Designing a minibinder against Staphylococcus aureus MsrB

A surface built largely from loops poses a mixed chemical problem: exposed backbone needs hydrogen-bond partners, while hydrophobic side chains must be covered without offending the charges beside them. This site on peptide methionine sulfoxide reductase MsrB from Staphylococcus aureus presented that problem to a two-helix binder of 65 residues. Every structure and binding effect described here was computed rather than measured.

Target sequence: MLKKDKSELTDIEYIVTQENGTEPPFMNEYWNHFAKGIYVDKISGKPLFTSEEKFHSECGWPSFSKALDDDEIIELVDKSFGMVRTEVRSEESNSHLGHVFNDGPKESGGLRYCINSAAIQFIPYEKLEELGYGDLISHFDK

Starting binder: SKEELIRRLRRLKEIIERIQRRLVGMLREAKREGDEEVASLVEETIDRVGEIHKSVYGALAKALR

The predicted pose of the binder on its target:
Amino acid sequence: MLKKDKSELTDIEYIVTQENGTEPPFMNEYWNHFAKGIYVDKISGKPLFTSEEKFHSECGWPSFSKALDDDEIIELVDKSFGMVRTEVRSEESNSHLGHVFNDGPKESGGLRYCINSAAIQFIPYEKLEELGYGDLISHFDK
Amino acid sequence: SKEELIRRLRRLKEIIERIQRRLVGMLREAKREGDEEVASLVEETIDRVGEIHKSVYGALAKALR
């Protein structure tokens, strides 16, 4: 249910994930969304981030201090055009997610994963068991 | 050609994304300087450009199919 075929993606989801797009700032689903739950890869349904690591960054896109599982994230050096940035992609779907920067909260490790809302799907805490993510409920017990 | 249209749409996509990054930067600077009226106008501009941004993505997606 939470997996999508590429043919089911909206136009924005397709351009973001398949054409390395960056959706409009402050005009995307999760930039100001802080409900308790997880964020899964839009295509594969693999868990990528949780609400516990989400923070306000003023950049206009969802920001997370760390990934749920580093093995699900591919980091690629982007040296294009005289700027060095680190692109992040989903390991399972190879979707473009966004970039990671070194200007995040120091108390949380100093990282800021700046992620396109169109590359992820929010799953509320209350639906984790129902939707097959019950193993992650204990992540919120602390 | 369709290939030429796609190439031009990809170029337009890059231009819009760059404009948005600049606008976000200007918003942050206006807020840092306490220029509330300028910040408000930049926020409005970001919103208007955002609609264009979505339209460009739609056009490119349809062309790529």
């Amino acid at each position: 249910m939470l997996k999508k075929d590429k043919s089911e993606l909206t136009d924005i989801e397709y351009i973001v994930t398949q054409e390395n797009g960056t959706e409009p700032p402050f005009m995307n689903e999760y930039w100001n969304h802080f409900a308790k739950g997880i964020y899964v890869d839009k295509i594969s349904g693999k868990p990528l981030f949780t609400s516990e690591e989400k923070f306000h960054s003023e950049c206009g896109w969802p920001s997370f201090s760390k990934a749920l599982d580093d093995d699900e994230i591919i980091e690629l050096v982007d040296k294009s055009f005289g700027m060095v940035r680190t692109e992040v992609r989903s390991e399972e779907s190879n979707s473009h997610l966004g970039h990671v920067f070194n200007d995040g909260p120091k108390e949380s490790g100093g990282l800021r994963y700046c992620i396109n809302s169109a590359a992820i799907q929010f799953i509320p805490y209350e639906k984790l068991e129902e939707l097959g993510y019950g193993d992650l409920i204990s992540h919120f017990d602390k | 050609s369709k290939e030429e249209l796609i190439r031009r749409l990809r170029r337009l996509k890059e231009i819009i994304e760059r404009i948005q990054r600049r606008l976000v930067g200007m918003l942050r600077e206006a807020k840092r300087e306490g220029d509330e009226e300028v910040a408000s106008l930049v926020e409005e501009t970001i919103d208007r450009v955002g609609e264009i941004h979505k339209s460009v993505y739609g056009a490119l997606a349809k062309a790529l199919r």

The starting design served as the running best until a mutant surpassed it. Substitutions always refer to the binder, and each mutant was built on, and compared with, the running best.

The mutant E17F, L60W and K62Y was expected to reduce affinity greatly. Binder E17 had hydrogen-bonded to the backbone of target T22, L60 had rested against target I15, and K62 had formed a salt bridge with target D11. With aromatics at all three positions the binder could not be placed reliably, so no single substitution could be blamed. None was kept.

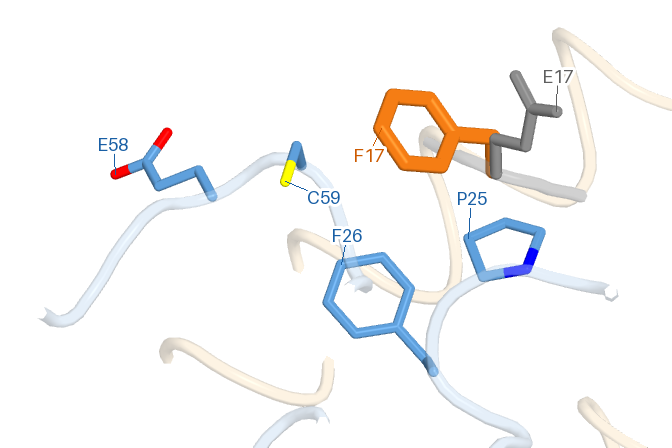
E17F near target P25, F26, E58 and C59, with the old binder overlaid on the new pose, the old side chain gray, the new orange and target residues blue. These views use one predicted model apiece and draw its polar contacts as dashes; some don't hold up in repeat predictions, and the text doesn't count them.

Together, R18L, R21L, L27Y and K31R in helix 1 were expected to enhance affinity. Binder R18 had lacked a steady partner, and R21 had sat near the like charge of target R85. Both leucines now lay against target F81, Y27 kept the contact with target F26, and R31 gained a salt bridge to target E58. Less repulsion, a covered aromatic ring and a new ion pair may all have contributed. This became the running best.

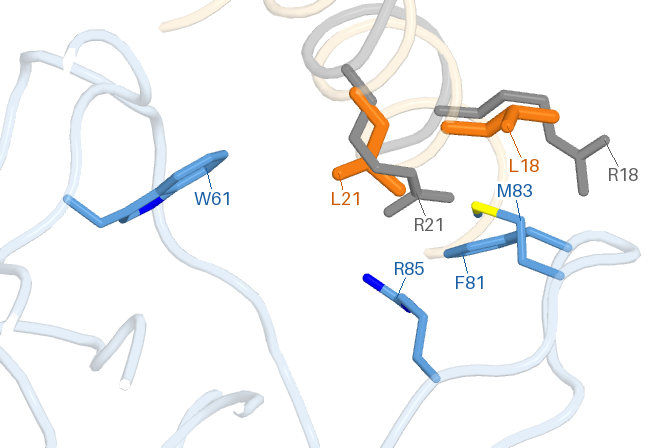
R21L and R18L beside target W61, F81, M83 and R85.

With L21Q, R28Q and G58K, affinity was expected to stay about the same. Binder Q21 only grazed target F81, while Q28 exchanged arginine's contact with target C59 for a hydrogen bond to the backbone of target E58. Binder position 58 hardly reached target D11 either way. Gains and losses may have cancelled, and the running best stood.

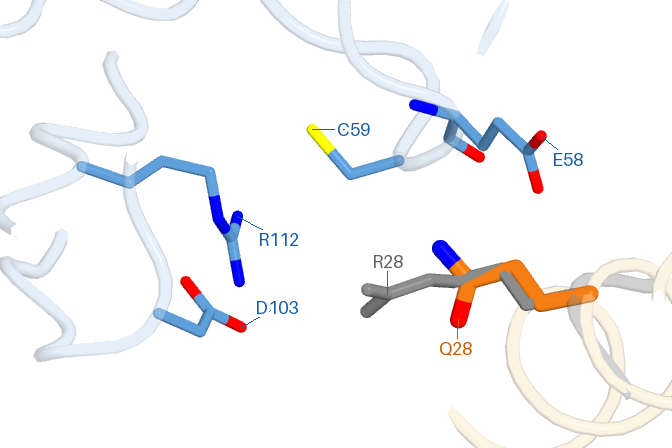
R28Q among target E58, C59, D103 and R112.

The pair D47K and G58K in helix 2 was expected to enhance affinity slightly. Binder D47 had only brushed target M27, whereas K47 lay against it, plausibly because lysine's long hydrocarbon stem suits methionine. Binder I46 also gained contact with target P25, and K58 remained marginal to target D11. Their effects were not separated, and both substitutions were carried forward.

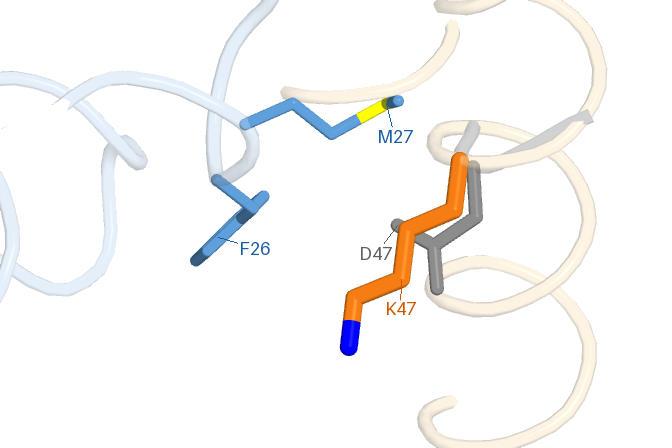
D47K next to target F26 and M27.

R28L with K62Y was expected to leave affinity essentially unchanged. Binder R28 had touched target C59 and paired with target D103, but close to the positive target R112. Leucine shed both attraction and repulsion and leaned on target E58. Binder Y62 gave up the salt bridge to target D11, suggesting that this pair was dispensable. Neither substitution was retained.

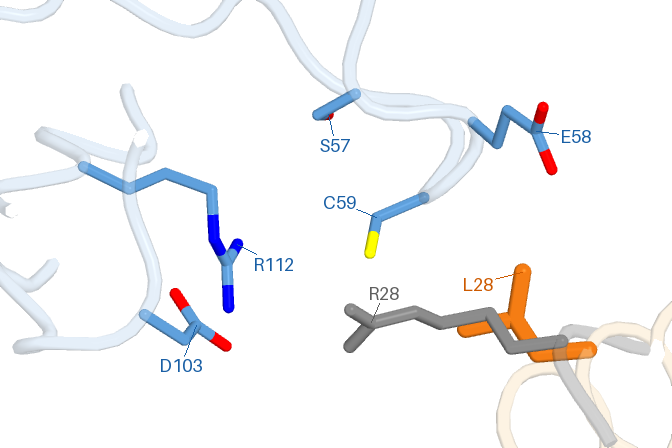
R28L with target S57, E58, C59, D103 and R112.

For L21N and K47Y, the expected affinity was about level with the running best. Binder N21 lost the contact with target F81, while Y47 spanned target F26 and M27. The broader aromatic contact may have offset the loss, or leucine at binder position 21 may have mattered little. The mutant was set aside.

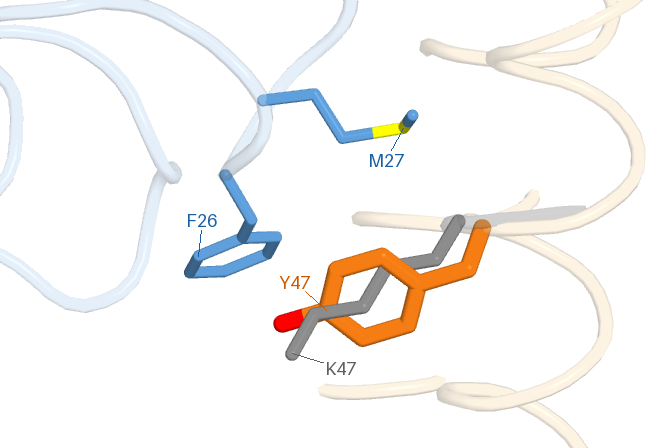
K47Y beside target F26 and M27.

Combining Q20M and L21R was expected to reduce affinity slightly. Binder M20 kept glutamine's contact with target P25 and added target P24. Arginine at binder position 21 met target M83 instead of F81 and returned a positive charge to the vicinity of target R85. Since mutants with neutral glutamine or asparagine there had held level, repulsion was a plausible cause, though Q20M could have contributed. Both were dropped.

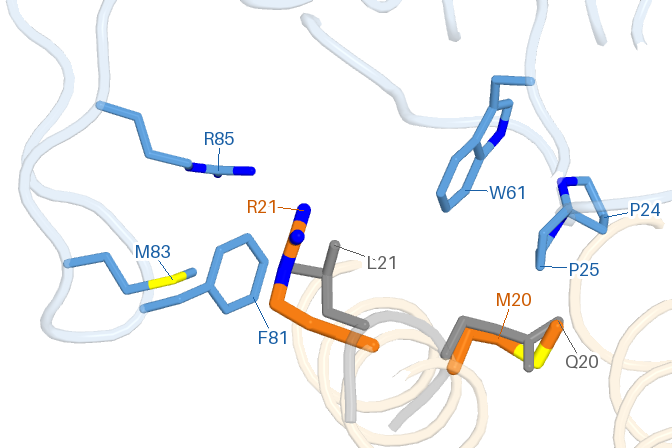
L21R and Q20M with target P24, P25, F81, M83 and R85.

E14R, R31K and K62A were expected to make little difference to affinity. Binder position 14 touched target F81 with either charge. The salt bridges to target E58 and D11 both disappeared, suggesting that neither was essential, as is common for ion pairs competing with water. The running best was unchanged.

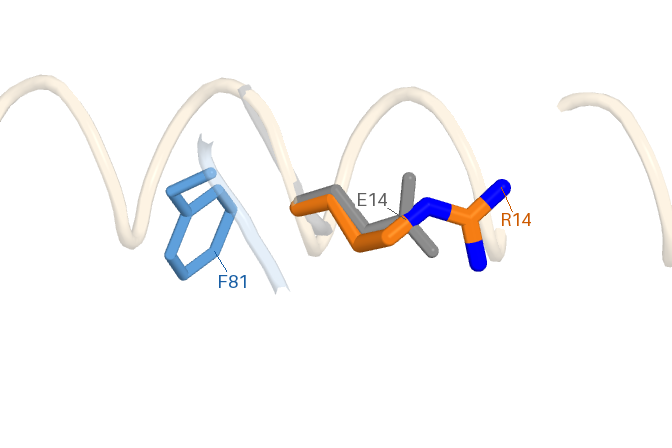
E14R next to target F81.

The mutant K13R, K47E and K62A was expected to reduce affinity. Binder R13 kept the hydrogen bond to the backbone of target E19 but lost lysine's packing against target I15 and E19. Binder E47 scarcely reached target M27, much like the earlier aspartate. Because K62A had been tolerated in the preceding mutant, the lost packing seemed a likelier cause than the missing bridge to target D11. Nothing was carried forward.

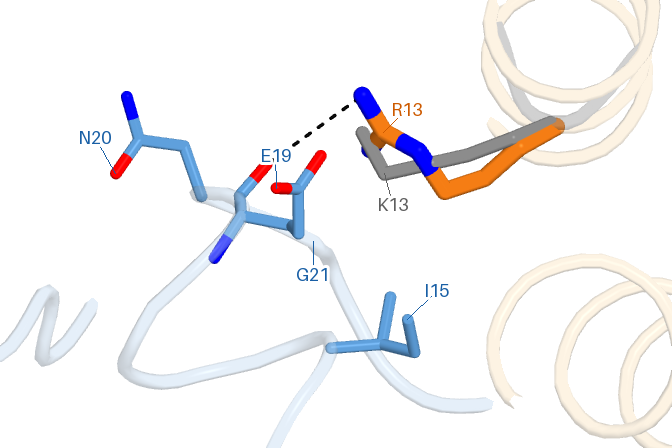
K13R alongside target I15, E19, N20 and G21.

A large reduction in affinity was expected from E14L with G50L. Binder L14 still touched target F81. Binder G50 had lain just within reach of target P24 and M27, and leucine now pressed against both, while binder E17 and L21 lost target F81. Glycine may have allowed a close approach that a bulky side chain disturbed. The running best stayed.

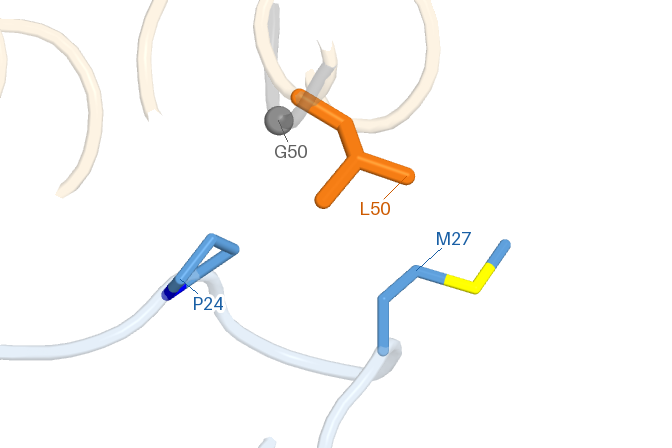
G50L facing target P24 and M27.

Pairing G50L with H53I was expected to reduce affinity sharply. Binder H53 had hydrogen-bonded to the backbone of target T22 and contacted target E23 and P24. Isoleucine, whose side chain cannot hydrogen-bond, kept only the proline contact. Binder L50 again met target P24 and M27, reinforcing the suspicion of crowding, although it was never tested alone. This pair was also discarded.

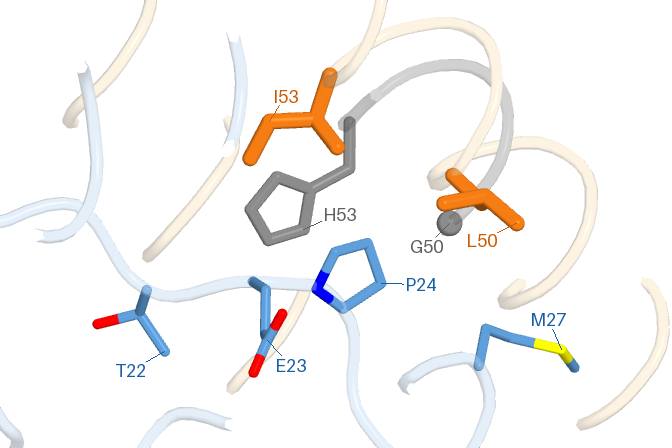
H53I and G50L along target T22, E23, P24 and M27.

R28Q, E43M and E51V were expected to enhance affinity. Binder Q28 gave up the salt bridge to target D103 but escaped the like charge of target R112 and hydrogen-bonded to the backbone of target E58. Binder M43 reached target F26, where glutamate had made no steady contact, and V51 largely withdrew from target M27. Methionine against an aromatic ring offered a plausible explanation, but the credit belonged to the set, which became the running best.

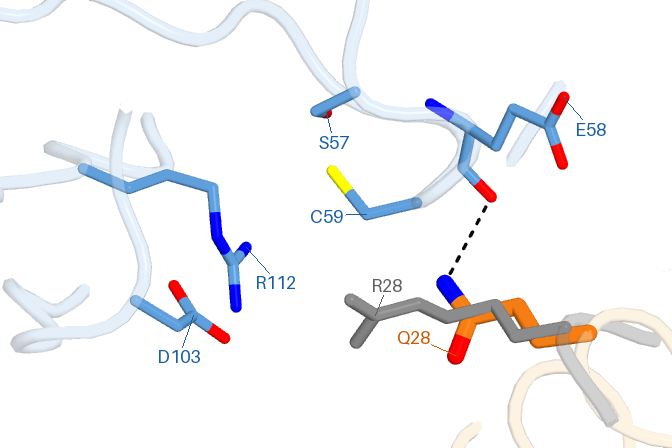
R28Q near target S57, E58, C59, D103 and R112.

Reduced affinity was expected for L18R, L21R, R31K and M43E. Both arginines still touched target F81, but binder R21 again approached target R85. Binder K31 lost the bridge to target E58, and E43 lost target F26. Repulsion and poorer hydrophobic cover probably combined, and the mutant was not kept.

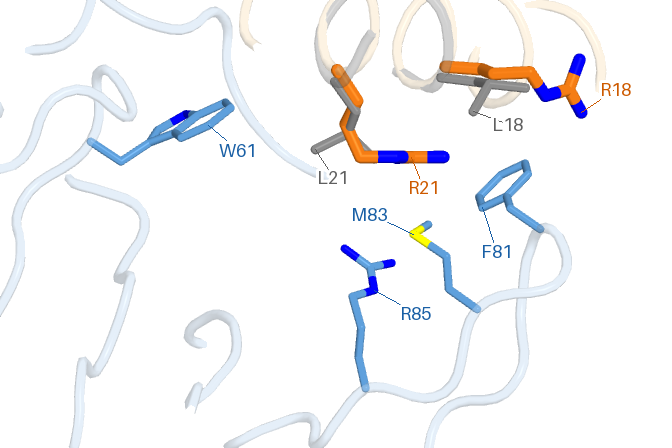
L21R and L18R beside target W61, F81, M83 and R85.

V24W with Y57H was expected to reduce affinity greatly. Binder V24 had nestled among target P25, C59 and W61, while Y57 had covered target I12, I15, G21 and T22 and hydrogen-bonded to the T22 backbone. Tryptophan may have been too large and histidine too small, but no dependable model of the complex emerged to check this. The running best held.

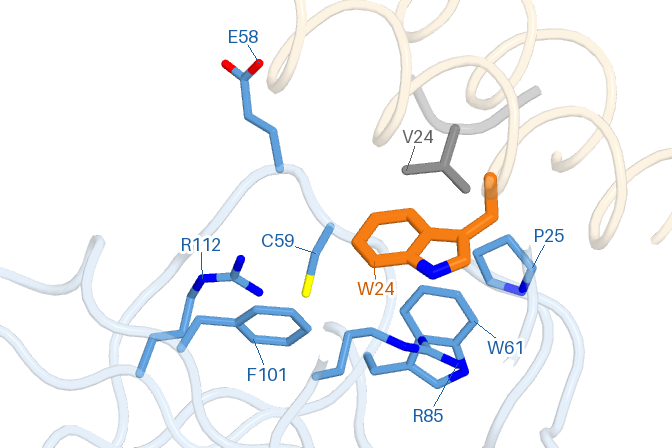
V24W among target P25, E58, C59, W61, R85, F101 and R112.

The best design overall carried R18L, R21L, L27Y, R28Q, K31R, E43M, D47K, E51V and G58K. Its interface was modelled with confidence, and its predicted affinity was far higher than that of the start.

Final binder: SKEELIRRLRRLKEIIELIQLRLVGMYQEARREGDEEVASLVMETIKRVGVIHKSVYKALAKALR

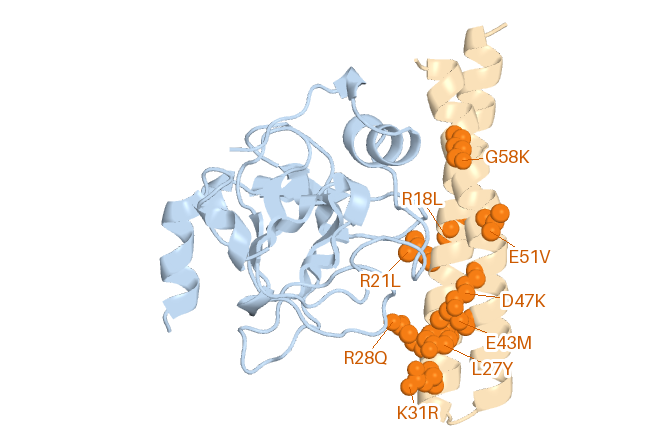
The final complex, with the target pale blue, the binder pale orange and side chains that differ from the start as orange spheres.

The predictions favored a binder that satisfied the target's loop backbone and covered the hydrophobic residues around it. Binder E17, H53 and Y57 supplied hydrogen bonds to target T22, K13 lay along target I15 and E19, and a compact V24 fitted against target P25, C59 and W61. Around this core, the preferred binder had leucines at 18 and 21 for target F81, tyrosine at 27 and methionine at 43 for target F26, a long or aromatic nonacidic residue at 47 for target M27, and a neutral hydrogen-bonding residue at 28. Salt bridges from binder positions 31 and 62 appeared optional. The predictions argued against positive charge at binder position 21, bulk at 50, and replacing several established core contacts at once.